# A helical minibinder against CcmF

The starting design is a 91-residue minibinder whose two helices lie against a bacterial cytochrome c-type biogenesis protein, a CcmF C-terminal domain-containing protein. Its second helix crosses a largely hydrophobic surface and reaches polar strands, while its first rests on the target helix carrying Trp168 and Tyr172. All structures and binding outcomes here are computed, not measured.

Target: MEFYKGAKSRIVRFNESFFIALYKIISKNRSRYGGYIVHVGIVLMFVGFTGNAFDIEKEFGLKKGSSEFVGDYEFLLTDITEEERPNHYAWISHIRLLDSQGNIVEDLYPEKRVYFHENPDINKRQPHSEIDIHSTMNLDIYSIFSAIDANGTAFLKIMINPLVKWVWIGGYVLVLGTMIALWPRKEL

Starting binder: SRKARQAMIKFMRALAKIVEALIKALKKRKAEVEKKLADMGDDDDEEERELLEAELYVINTIIDQLTQFLAFIQKQLKIQEAAEERARRAQ

Predicted starting complex, target first:
Amino acid sequence: MEFYKGAKSRIVRFNESFFIALYKIISKNRSRYGGYIVHVGIVLMFVGFTGNAFDIEKEFGLKKGSSEFVGDYEFLLTDITEEERPNHYAWISHIRLLDSQGNIVEDLYPEKRVYFHENPDINKRQPHSEIDIHSTMNLDIYSIFSAIDANGTAFLKIMINPLVKWVWIGGYVLVLGTMIALWPRKEL
Amino acid sequence: SRKARQAMIKFMRALAKIVEALIKALKKRKAEVEKKLADMGDDDDEEERELLEAELYVINTIIDQLTQFLAFIQKQLKIQEAAEERARRAQ
């Protein structure tokens, strides 16, 4: 919520300056940039990029039944399971994502894998992380299972990137508007 | 699924190329506007000068935003390509 207030203030100031410039071009029949389509795209991308200032990254260890807060979200490690598959061994963390009110948002299952074909000595094989992602209009949450120690502590990296979908939407609109603006006008 | 990820990677690569081409086209237009401004003399229409300066501001803004979008696409692509490489190694 609070980052929307800062983003709104900056967008309003930019929007007034850019709109005045765009209006001058359009009113003199010099519009080459897709009119208001470009303007909408830029506004949406500004909203999305202001989320970069609120990106959160945290690394921590959890034991089964423990949790950690990252931003406004709680990441509860409910279980760690192991699975032997034909070509790798996997540790699967079950992470329950809770919002600030305690509601269950989603269950995440990032994995740590060790592939058999990389080295015949199991102790020299390199671990590989399989991420899991929770994505909404307000934010993306990336969960990474980095390591597990002998005591059963799962080492996790959590990244929260606000407003990522706004960047995608604004970017698509901006690309379309720019293509229209650069396209020489022709009769159908 | 893995097929969906492969399609997403192809889409993001194509989009990145389109964005790069647009940035290049806009930089070419920027140079044209800058030349027109540099060639204007004292007797030229001040309204025309203001319009060219407004166009340059708009072009620079679009270039900046497309450049940031390209960096964003490349970051997202890197994440997806790493996941695909791990899946391919699992075969």

Substitutions always refer to the binder. Each variant is compared with the baseline, the best design so far.

## The middle of the second helix

Problem: Binder Leu66 touches target Leu174, and binder Phe69 sits among target Met45, Trp168, Gly171, Tyr172 and Val175. Is the L66E+F69A variant predicted to bind more tightly?

Solution: No, far more weakly, with no reliable placement on the target. Removing a ring and putting a charge beside hydrophobic residues could both contribute.

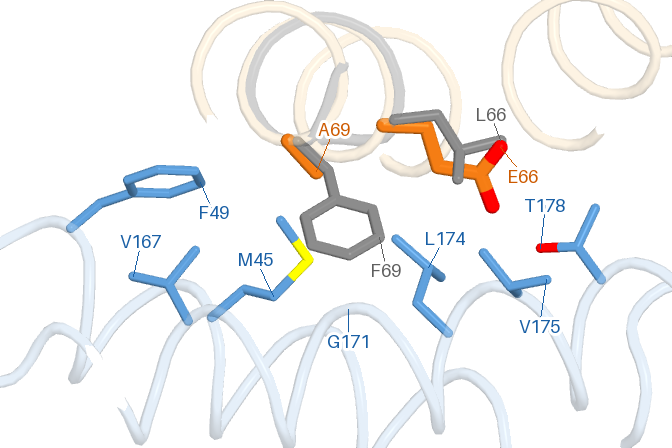
L66E+F69A laid onto the earlier pose near target Gly171 and Leu174, with old side chains gray, new ones orange and target residues blue. Here and below, any dashes link polar atoms that lie close in one sampled model; the description keeps to bonds found in a majority of the models.

Problem: Binder Ile62 rests on target Val38, and binder Phe69 covers target Gly171. What happens with I62Y+F69V?

Solution: Predicted binding gets much weaker, and the pose is uncertain. Valine may be too short to replace the ring, and tyrosine may crowd Val38.

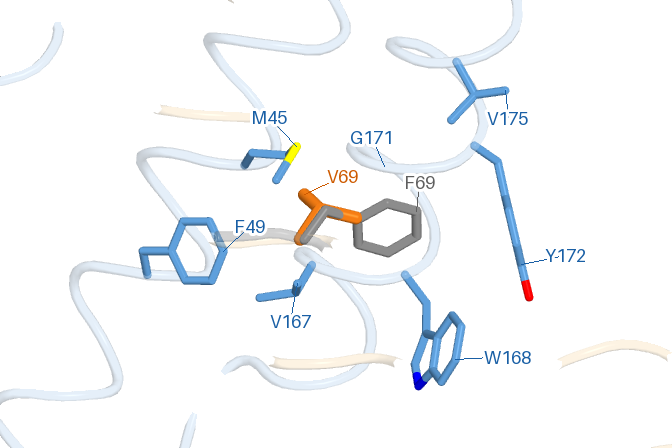
F69V laid onto the earlier pose, near target Met45, Trp168 and Gly171.

Problem: Binder Phe69 and Phe72 share target Trp168, with Phe72 also reaching target Val164 and Val167. Does F69G+F72P improve or worsen binding?

Solution: It worsens predicted binding greatly, leaving no dependable pose. Both rings disappear, and glycine and proline tend to destabilize helices.

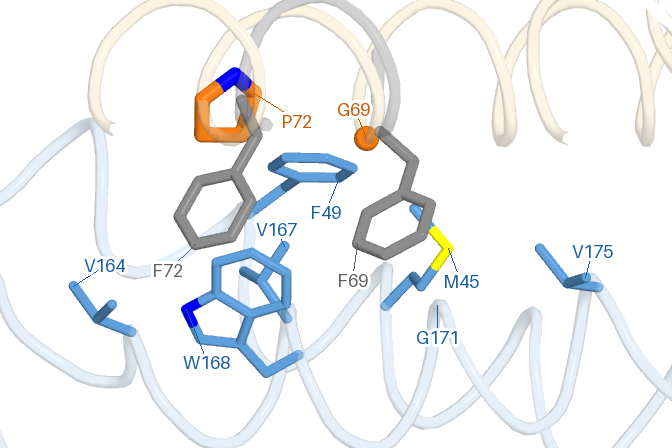
F69G+F72P laid onto the earlier pose, near target Val164, Val167 and Trp168.

Problem: Binder Glu47 forms a salt bridge with target Lys28, while binder Phe69 occupies the hydrophobic patch. Is the binder improved by E47D+F69H?

Solution: It appears not: predicted binding drops sharply, and no convincing complex emerges. Histidine may be too polar for this patch, though the shorter acid could also matter.

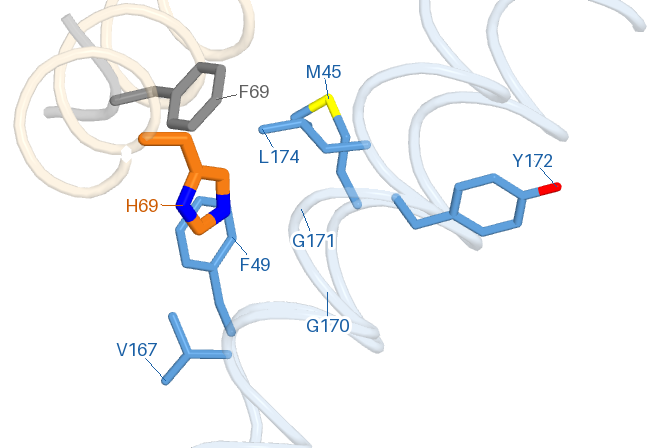
F69H near target Met45, Gly171 and Tyr172.

Problem: Binder Glu48 pairs with target Arg30, and binder Leu66 touches target Leu174. Should E48G+L66V bind more tightly than the baseline?

Solution: No, predicted binding is weaker. Val66 still reaches Leu174, but the Arg30 salt bridge is gone and binder Glu47 stops packing against target Lys28. Those losses, or the poorer helix-forming residues, may be responsible.

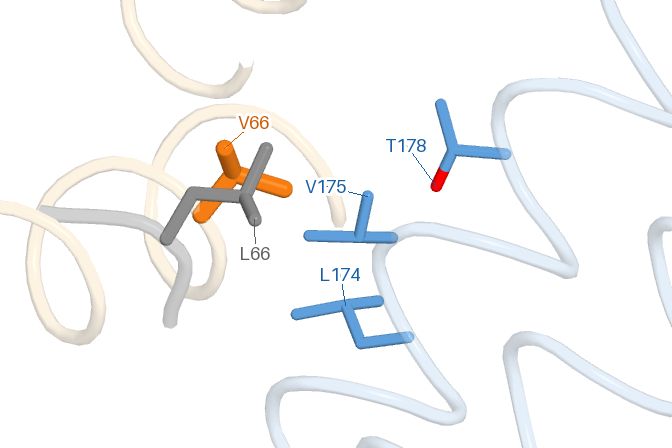
L66V near target Leu174, Val175 and Thr178.

Problem: Binder Phe72 lies against target Val164, Val167 and Trp168, and binder Gln91 grazes target Asn87. What follows from F72Y+Q91R?

Solution: Predicted binding is roughly unchanged. The pose shifts, Tyr72 trades Val164 for target Phe49, and Arg91 finds no lasting partner. Salt bridges gained elsewhere may offset lost packing.

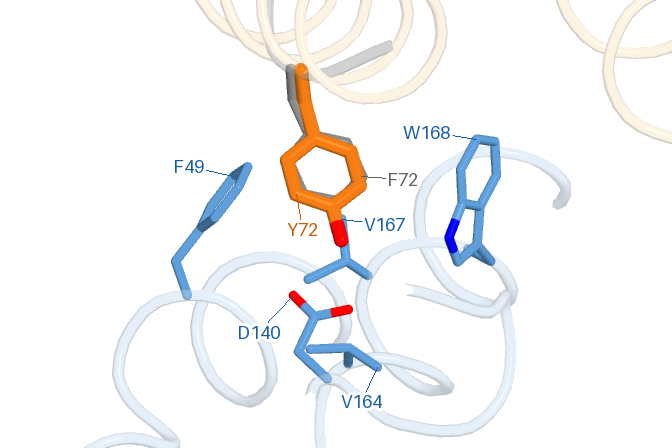
F72Y near target Phe49, Val167 and Trp168, with the old binder laid onto the new pose.

Problem: Binder Gln65 touches target Ile42 and Phe46, and binder Leu66 touches target Leu174. Does Q65M+L66H help or hurt?

Solution: It improves predicted binding and becomes the baseline. Met65 keeps the old partners and adds target Met45 and Leu174, while His66 keeps Leu174 and hydrogen-bonds to target Thr178. A flexible, nonpolar methionine plausibly suits this greasy surface better than an amide, but the substitutions come together.

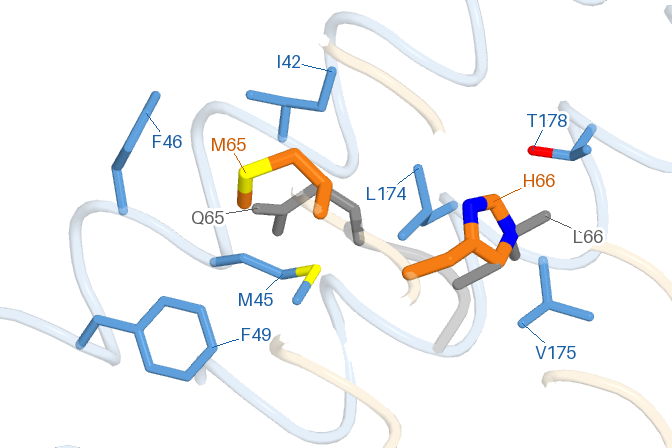
Q65M+L66H near target Ile42, Met45, Phe46, Leu174 and Thr178.

Problem: Binder Ala54 sits against target Ala21, and binder His66 contacts target Leu174 and Thr178. Is A54F+H66L an improvement?

Solution: Apparently not; predicted binding worsens. Phe54 only brushes target Ile25, Leu66 loses Thr178, and the salt bridges to target Lys28 and Arg30 disappear. A bulky ring may fit poorly where alanine allows close approach.

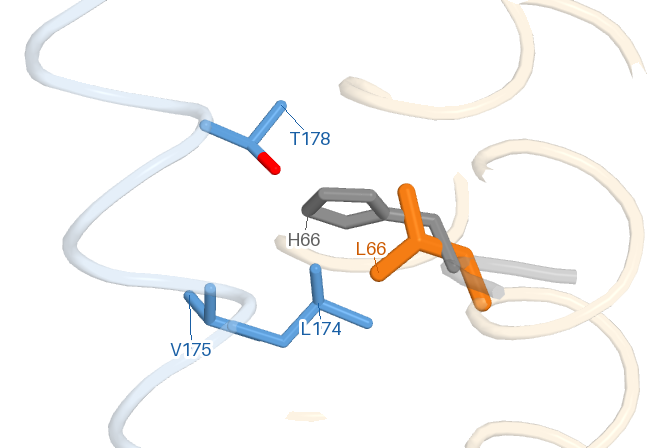
H66L near target Leu174, Val175 and Thr178.

## The first helix and the adjoining face

Problem: Binder Leu15 leans on target Tyr172, while binder Thr67 has no consistent target contact. Does the L15M+T67S variant bind more tightly?

Solution: No, predicted binding is essentially unchanged. Met15 skims target Tyr172 and Val175, and Ser67 stays uninvolved, suggesting that these positions have some freedom.

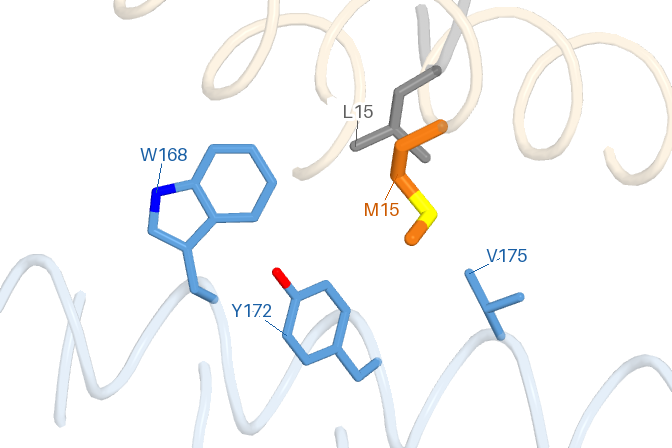
L15M near target Trp168, Tyr172 and Val175.

Problem: Binder Met65 spans target Ile42, Met45, Phe46 and Leu174, and binder Phe69 meets target Met45, Trp168, Gly171 and Val175. What happens with M65L+F69M?

Solution: Predicted binding gets far weaker. The pose moves, Leu65 retains only Ile42, Met69 loses Val175, and binder Tyr57 leaves target Ser17 and Ala21. Hydrophobicity alone seems insufficient: reach at 65 and a broad, flat ring at 69 may both matter.

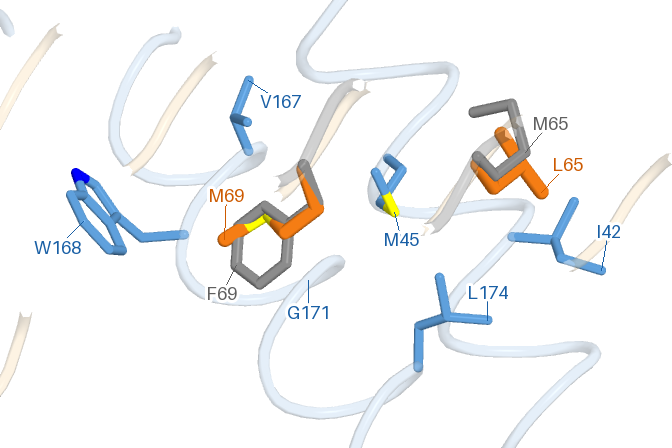
M65L+F69M near target Ile42, Met45 and Trp168, with the old binder laid onto the new pose.

Problem: Binder Leu15 touches target Tyr172, and binder Leu22 touches target Val175, Thr178 and Met179. Does L15D+L22F improve or worsen binding?

Solution: Neither; the prediction looks neutral. Asp15 hydrogen-bonds to Tyr172, which may offset the cost of its charge, and Phe22 keeps leucine's partners.

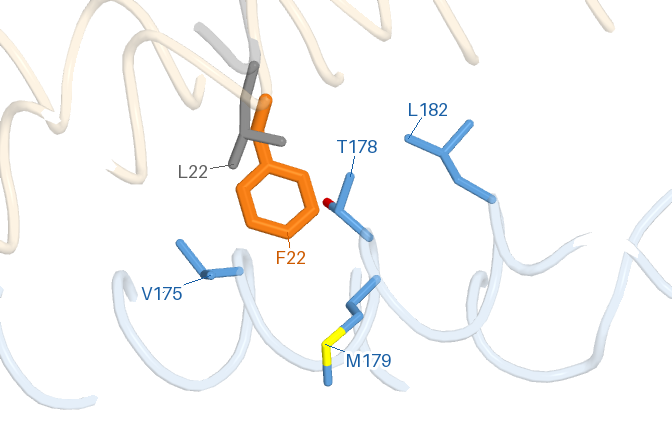
L22F near target Val175, Thr178 and Met179.

Problem: With binder Leu15 on target Tyr172 and binder His66 hydrogen-bonded to target Thr178, is the design improved by L15M+H66L?

Solution: It appears not; predicted binding stays about level. Met15 settles on target Val175, and Leu66 touches only target Leu174. The hydrogen bond therefore seems dispensable, pointing indirectly to Met65 for the earlier gain and Phe54 for the A54F+H66L loss.

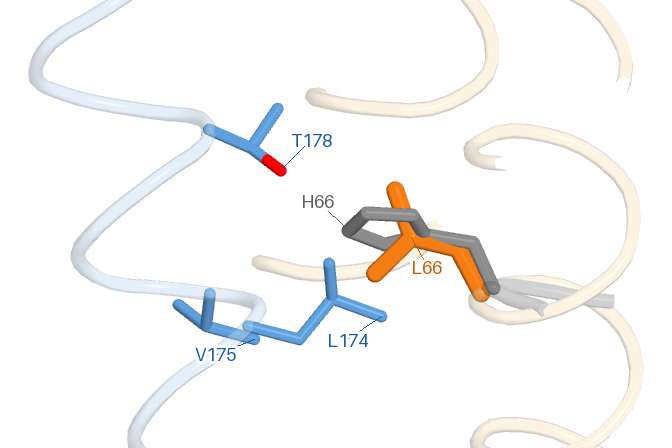
H66L beside target Leu174, Val175 and Thr178.

Problem: Binder Leu15 contacts target Tyr172, and binder Leu51 lies along target Lys24, Lys28 and Arg30. Is tighter binding expected from L15F+L51I?

Solution: No, predicted binding is much the same. Phe15 adds target Val175, but binder Phe11 loses Tyr172, and Ile51 keeps only Lys28. Gains and losses may cancel.

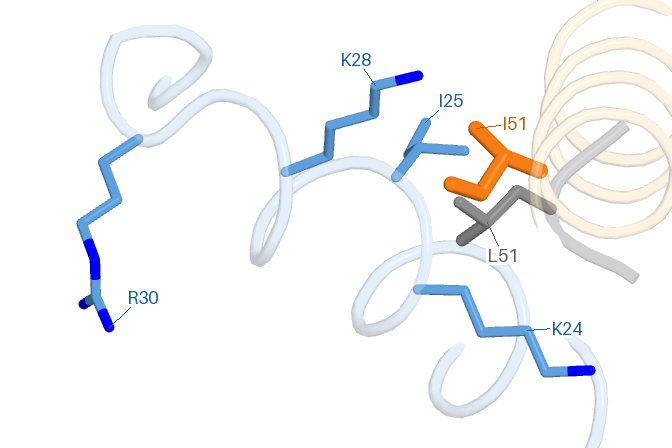
L51I near target Lys24, Lys28 and Arg30.

Problem: Binder Leu22 meets target Val175, Thr178 and Met179, while binder Gln91 now has no stable partner. What does L22I+Q91S do?

Solution: Little; predicted binding holds steady. Ile22 keeps only Thr178, and Ser91 remains free, so exact packing at 22 seems unimportant.

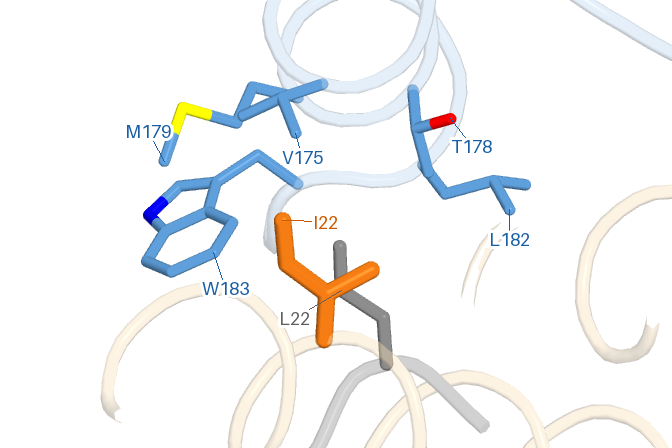
L22I near target Val175, Thr178 and Met179.

## The polar strands and loops

Problem: Neither binder Arg5 nor Ile59 holds a steady target contact in the baseline. Is R5K+I59L helpful or harmful?

Solution: It improves predicted binding and is carried forward. Lys5 forms a salt bridge with target Glu130 and a hydrogen bond to the target Ile131 backbone. Binder Gln80 and Arg86 gain hydrogen bonds to the target Ser129 backbone and Ser146, respectively. This polar network probably helps, although Leu59, still out of contact, could contribute by stabilizing its helix.

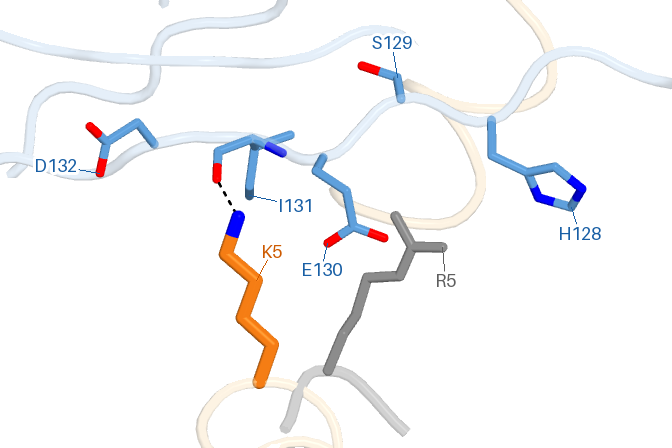
R5K near target Ser129, Glu130 and Ile131.

Problem: Binder Gln68 touches target Phe49, and binder Gln80 hydrogen-bonds to the target Ser129 backbone. Is the binder improved by Q68L+Q80N?

Solution: Apparently not; predicted binding hardly changes. The pose shifts, Leu68 keeps Phe49, Asn80 bonds to the target Ser135 backbone, and binder Lys5 switches to target Glu106. This region seems to offer alternative polar partners.

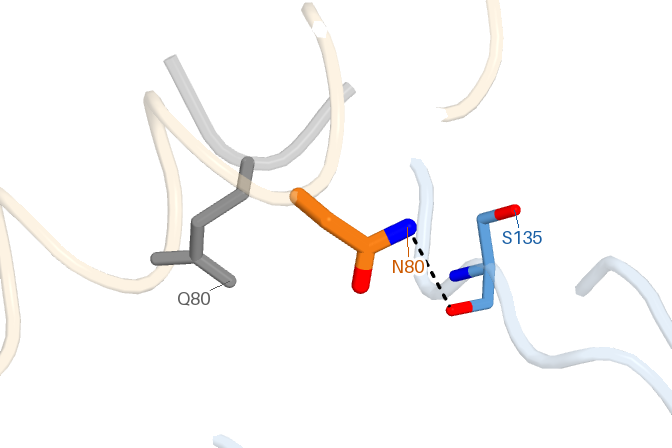
Q80N near target Ser135, with the old binder laid onto the new pose.

## What the target wants

The best design carries R5K+I59L+Q65M+L66H. It has a confidently modelled interface and is predicted to bind far better than the start.

Final binder: SRKAKQAMIKFMRALAKIVEALIKALKKRKAEVEKKLADMGDDDDEEERELLEAELYVLNTIIDMHTQFLAFIQKQLKIQEAAEERARRAQ

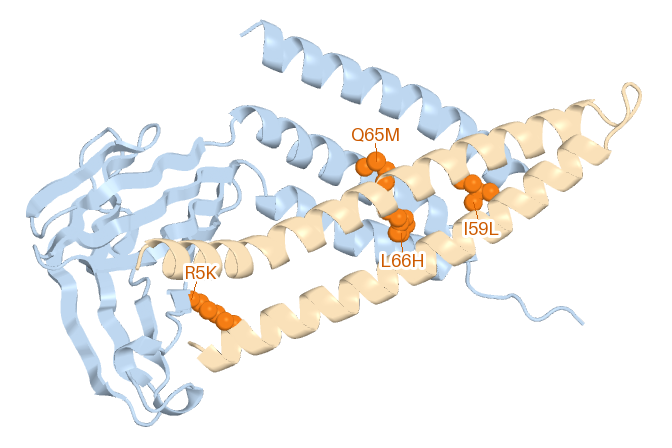
The final complex, with the target pale blue, the binder pale orange and the side chains that differ from the start as orange spheres.

The predictions favor a hydrophobic centre, with binder Phe69 over target Gly171, an aromatic residue at binder 72 against target Val167 and Trp168, and binder Met65 reaching target Ile42, Met45 and Phe46. Every variant replacing Phe69 fares far worse, though each also carries another substitution. Binder position 66 accepts histidine or leucine, and positions 15 and 22 tolerate varied side chains.

At the edges, the predictions favor complementary charges: binder Glu47 and Glu48 facing target Lys28 and Arg30, and binder Lys5 and Arg86 facing target Glu130 and Glu59. On the evidence of paired substitutions, they argue against bulk at binder 54, an acid at 66, and glycine or proline within the second helix.